The target was a carrier domain-containing protein from Bacteroidales.

Target sequence: MEIKQFIADFADQFDETELNEFQPKTEFRELEEWSSLAGLAILNMIGKKYGVKISASEIKGIDTIEALYNLVLSKK

Starting minibinder: SKVEEAILAIKLMAQLLQQGQSEEELKEFLKMEEVVDEVKKLGETVKENREEVEKALNSPTERKAMNILLEVARELSQ

Predicted starting complex, target first:
Amino acid sequence: MEIKQFIADFADQFDETELNEFQPKTEFRELEEWSSLAGLAILNMIGKKYGVKISASEIKGIDTIEALYNLVLSKK
Amino acid sequence: SKVEEAILAIKLMAQLLQQGQSEEELKEFLKMEEVVDEVKKLGETVKENREEVEKALNSPTERKAMNILLEVARELSQ
């Protein structure tokens, strides 16, 4: 499983943000389009595509797309 | 539209419940500092457009998700 595919899947949840803004070190809460809707969509995508359930408490402890990806890998 | 956003949020919450997320975990997500203002606005939208929102809901789980959203939005506004 490669981080580039995860970044693409993450980016697909956004409508107005360009793909080049999504990098491993991107702090996703700082994205202009970040919202409660975006967060719900991201959790849903992870469940559907990666088979992993992320809790609110787990996501509170991480800030970057890379950190989220590593969390997903650790739970597979 | 704001109504369409609220319906989508409710359906995403319902999908998370169907995936095994607990009601308590969803409430914790909705109370996160960076999303609190938006959650209040979604709750207001649902209250102001209850009939339209309910017509778009297709399951008891989606209605449960709507009630969770309304409960959290009310708590955040107090």

Every structure and binding effect here was computed, not measured.

Following L16R and E25N, the first design was predicted to bind far less tightly than the start. Leu16, on helix 1, had rested against the target's Leu43 and Asn44. Arginine kept both contacts and added a hydrogen bond to the Leu43 backbone, while position 25, on helix 2, still touched target Ser55. Burying a charge beside a leucine may have cost more than that bond repaid. The start remained the current lead.

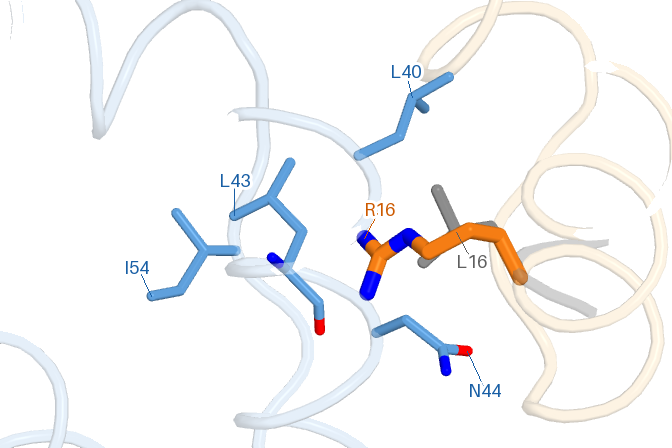
L16R beside target Leu43 and Asn44, with the old side chain gray, the new one orange and target residues blue. The close-ups each come from a single predicted structure, whose polar contacts are dashed; the description keeps to bonds found in a majority of the models.

The design with M13E and E38D was classed as about neutral for predicted affinity, and was set aside. Glu13 touched target Leu40 as methionine had. On helix 3, the shorter Asp38 lost target Ser35 but kept the hydrogen bonds to Ser36, which were probably what mattered there.

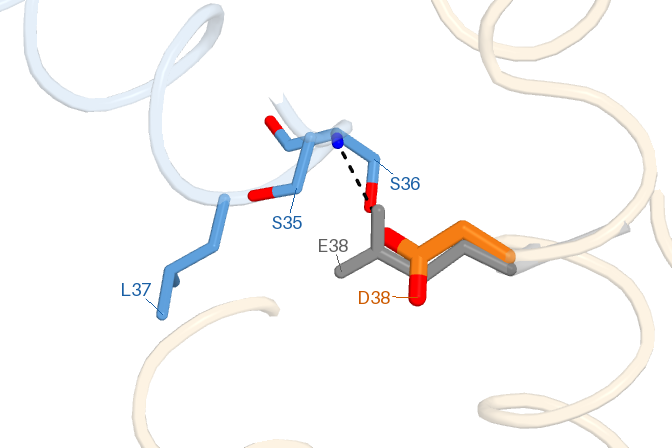
E38D with target Ser35, Ser36 and Leu37.

Q19T with F29V seemed to hurt modelled binding badly. Gln19 had hydrogen-bonded to target Asn44 and lain against Gly47, whereas threonine made no lasting contact. Phe29 had covered target Gly39, Leu40 and Leu43, but valine reached only Leu43. The binder also lost its hydrogen bond to target Ile54. Both replacements may simply have been too short.

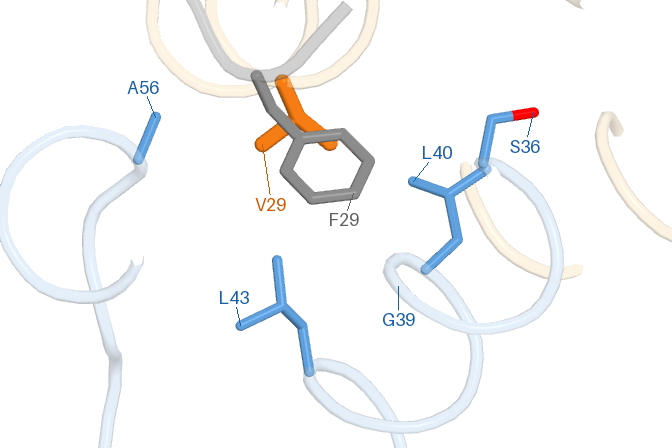
F29V facing target Gly39, Leu40 and Leu43.

Q19F and E38R made predicted binding much weaker. Phe19 lay against target Gly47 and Lys48 but could not hydrogen-bond to Asn44. Arg38 only grazed target Ser36, giving up glutamate's hydrogen bonds. Losing polar anchors at both sites was the likely cost.

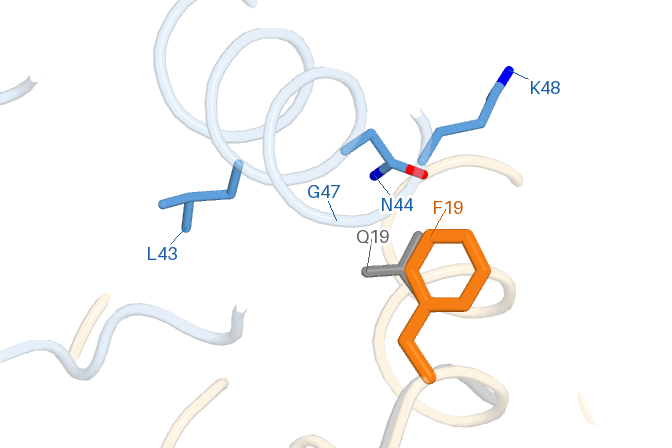
Q19F near target Asn44, Gly47 and Lys48.

With L12F and E28R, the binder was expected to hold the target less tightly. Phe12 kept leucine's contacts with target Leu40, Ala41 and Asn44 and added Leu37, but its backbone no longer bonded to Asn44. Position 28 hardly met the target either way. The binder's Phe29 also shifted off target Gly39 and Leu40 toward Ser55, Ala56 and Ile59, so the larger ring may have disturbed the fit.

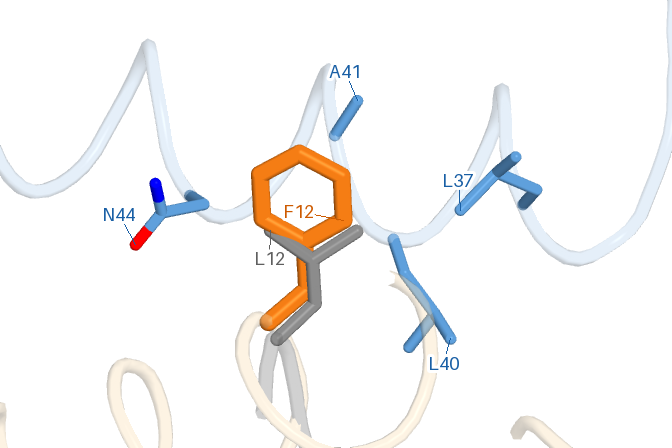
L12F among target Leu37, Leu40, Ala41 and Asn44.

The prediction for A9I with M32E was roughly affinity-neutral. Ile9 reached target Leu37, which alanine had only brushed. In a binder loop, Glu32 exchanged methionine's contacts with target Ile59 and Lys60 for a salt bridge to Arg29. Elsewhere, the binder's Leu8 and Met13 lost contacts while Leu16 and Glu25 gained some, and these changes perhaps cancelled.

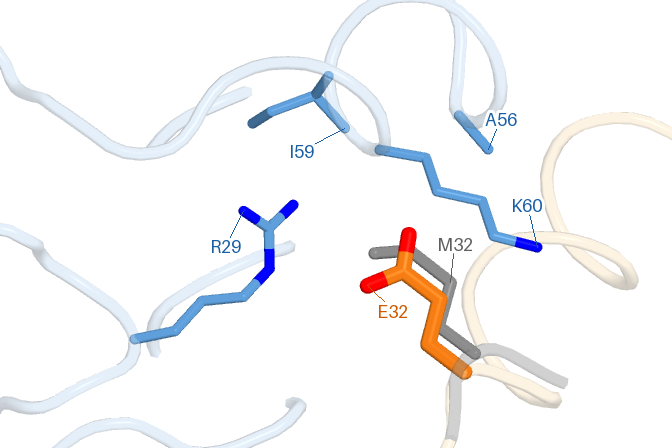
M32E with target Arg29, Ile59 and Lys60.

E5M and A9L together seemed not to matter for computed binding. Glu5 had scarcely reached the target, and Met5 found no stable partner. Leu9 settled against target Ser36, Leu37 and Leu40, but the binder's Met13 lost Leu40, suggesting that the packing had mostly been redistributed.

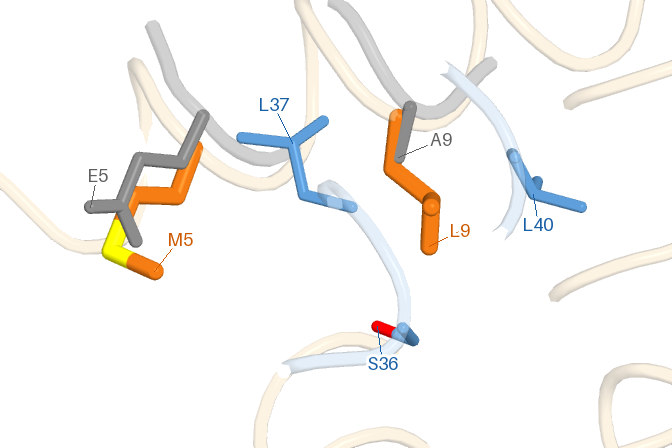
A9L and E5M near target Ser36, Leu37 and Leu40.

L8F and F29I made binding weaker in the prediction, leaving the start as the current lead. Phe8 touched target Leu37, just as leucine had. Ile29 kept target Leu43 and gained Ala56, but left Gly39 and Leu40 uncovered. As with valine, a branched side chain appeared to be a poor substitute for a broad ring over the space a glycine leaves.

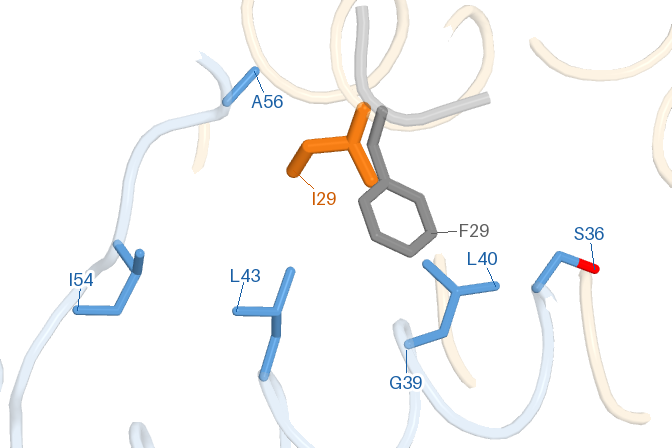
F29I with target Gly39, Leu40, Leu43 and Ala56.

Following E5L and Q21Y, the binder was predicted to bind more tightly, and this design became the current lead. Leu5, like glutamate, only skimmed target Leu37. In the loop after helix 1, Tyr21 did what glutamine had done, leaning on target Lys53 and hydrogen-bonding to the Ile54 backbone. Those contacts alone did not explain the gain. Indirect changes may have helped: the binder's Glu25 traded target Ser55 for a salt bridge to Lys53, and its Leu12 picked up target Leu37.

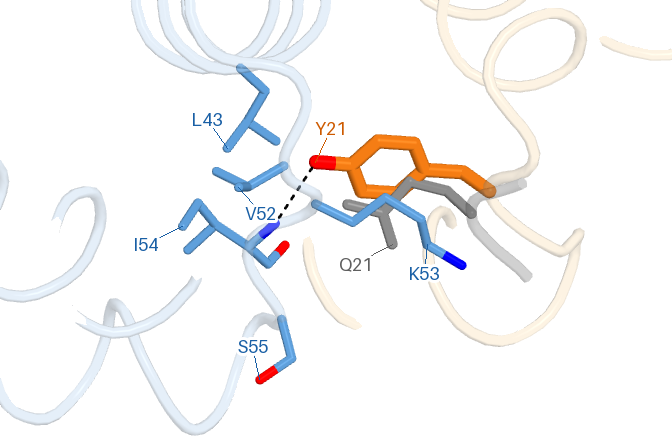
Q21Y beside target Lys53 and Ile54.

L16V with Y21S, made on that lead, was classed as sharply reducing predicted affinity. Val16 kept target Asn44 but lost Leu43. Ser21 hardly reached target Lys53 and made no bond to Ile54. The binder's Gln15 gained a hydrogen bond to target Asn44, apparently too little to offset the smaller side chains.

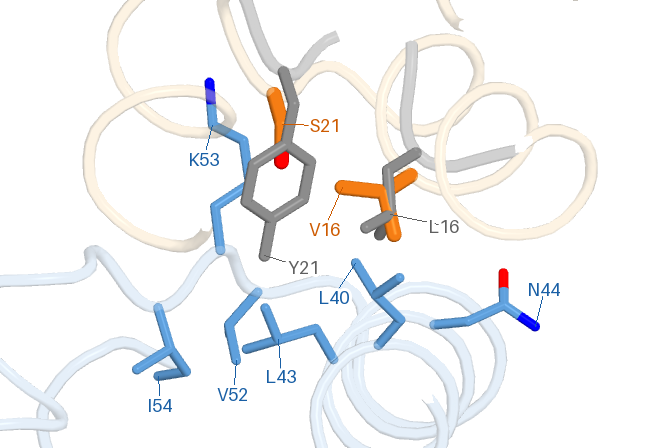
L16V and Y21S with target Leu43, Asn44, Lys53 and Ile54.

Q15E and E33D appeared to leave modelled binding much as it was, and neither was kept. In the current lead, Gln15 only brushed target Asn44. Glutamate hydrogen-bonded to it and formed a salt bridge with target Lys48, while position 33 stayed off the interface. An exposed salt bridge often gains little over contact with water, which may have been the case here.

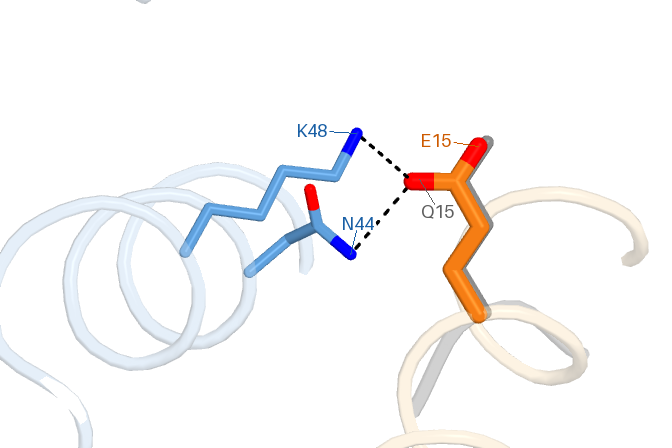
Q15E near target Asn44 and Lys48.

Y21R and E25K made computed binding far weaker. Arg21 preserved the hydrogen bond to target Ile54 but no longer rested on Lys53, and Lys25 lost the salt bridge to that same lysine. Repulsion between the new positive charges and the target's own was a plausible cause.

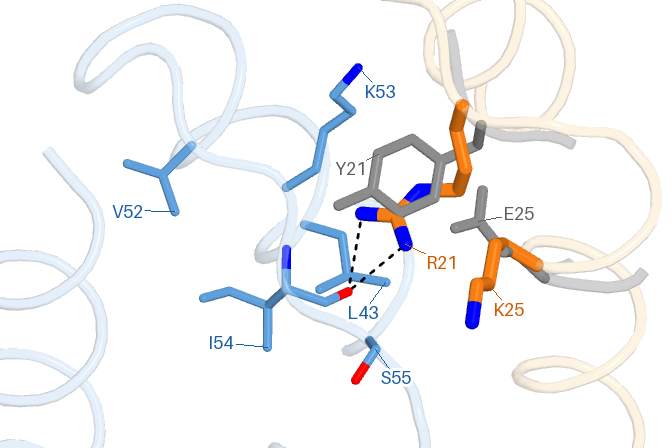
Y21R and E25K by target Lys53, Ile54 and Ser55.

After L5F and Y21F, the binder was expected to bind less tightly than the current lead. Phe5 made fuller contact with target Leu37. Phe21 still lay against target Lys53 but, lacking tyrosine's hydroxyl, lost the bond to the Ile54 backbone. That suggested a ring alone was insufficient, although the edit at position 5 could have contributed.

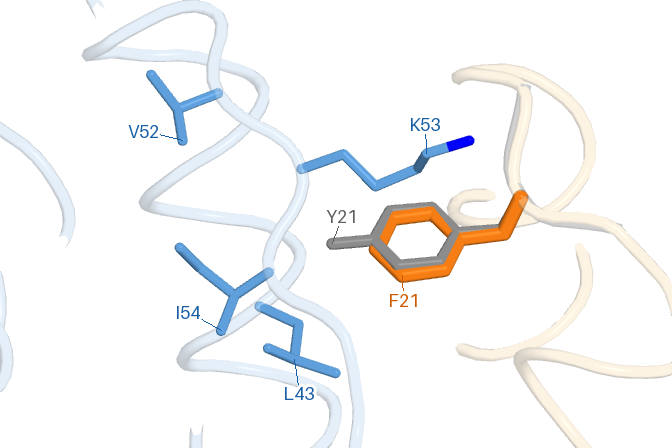
Y21F next to target Lys53 and Ile54.

The design carrying Y21E and E38D was computed to be affinity-reducing. Glu21 touched target Lys53 without bonding to Ile54, and the binder's Glu25 lost its salt bridge. Asp38 again held its hydrogen bonds to target Ser36. Since E38D had appeared in a neutral pair earlier, position 21 was the likelier cause.

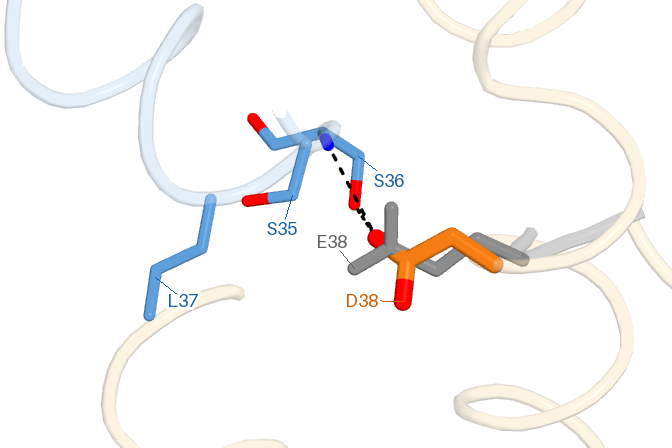
E38D alongside target Ser35, Ser36 and Leu37.

Q15S with V35F seemed to help predicted binding, and both edits joined the current lead. Ser15 hydrogen-bonded to target Asn44, although the binder's Leu12 and Gln19 each lost a backbone-mediated bond with that residue. On helix 3, Val35 had touched only target Ser36, whereas phenylalanine spread across Trp34, Ser35 and Ser36. The wider surface, the new hydrogen bond or both could have accounted for the gain.

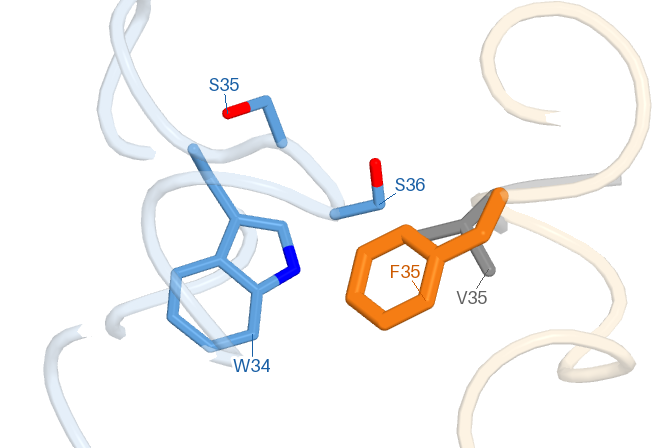
V35F with target Trp34, Ser35 and Ser36.

L12I and E38D made essentially no difference to predicted binding, so the current lead stood. Ile12 met target Leu40, Ala41 and Asn44 as leucine had. Asp38 lost some packing against target Ser36 but retained its hydrogen bonds. Both conservative edits apparently preserved what counted.

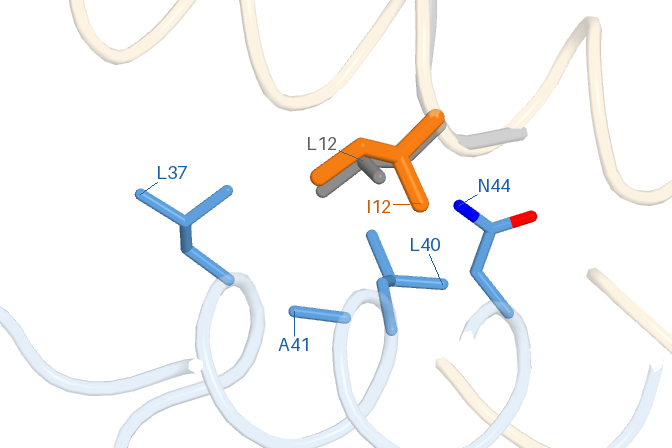
L12I against target Leu40, Ala41 and Asn44.

The best design overall carried E5L, Q15S, Q21Y and V35F. Its interface was modelled with confidence, and it was predicted to bind far better than the start.

Final sequence: SKVELAILAIKLMASLLQQGYSEEELKEFLKMEEFVDEVKKLGETVKENREEVEKALNSPTERKAMNILLEVARELSQ

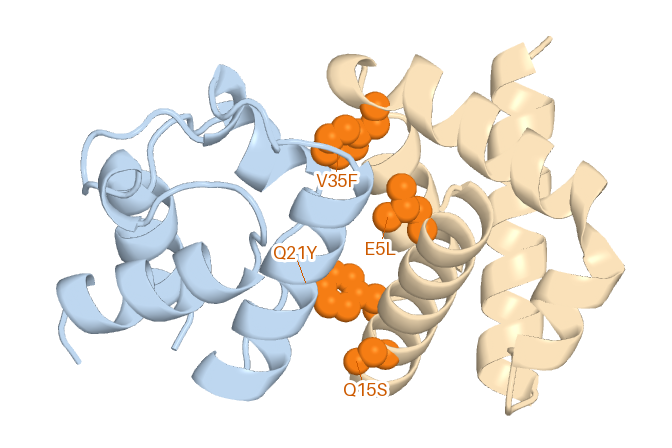
The final complex, with the target pale blue, the binder pale orange and side chains that differ from the start as orange spheres.

So what did this target want from a binder? Because the edits came in pairs, each lesson about a single position remained an inference. The predictions favored a hydrophobic center over the target's Gly39, Leu40 and Leu43, supplied by leucine or isoleucine at binder position 12, leucine at 16 and phenylalanine at 29.

Around that center, they favored Ser15 and Gln19 hydrogen-bonding to target Asn44, glutamate or aspartate at 38 bonding to target Ser36, and Phe35 reaching target Trp34. Position 21 did best when it both rested on target Lys53 and bonded to the Ile54 backbone, as tyrosine did, with the binder's Glu25 supplying the opposite charge to that lysine.

Extra contacts at binder position 9 and new salt bridges from 15 or 32 brought no evident benefit. What the predictions argued against was shrinking the side chains at 16 and 29, putting a ring at 12, giving up the hydrogen bonds at 19, 21 and 38, and placing positive charge in the hydrophobic center or beside target Lys53.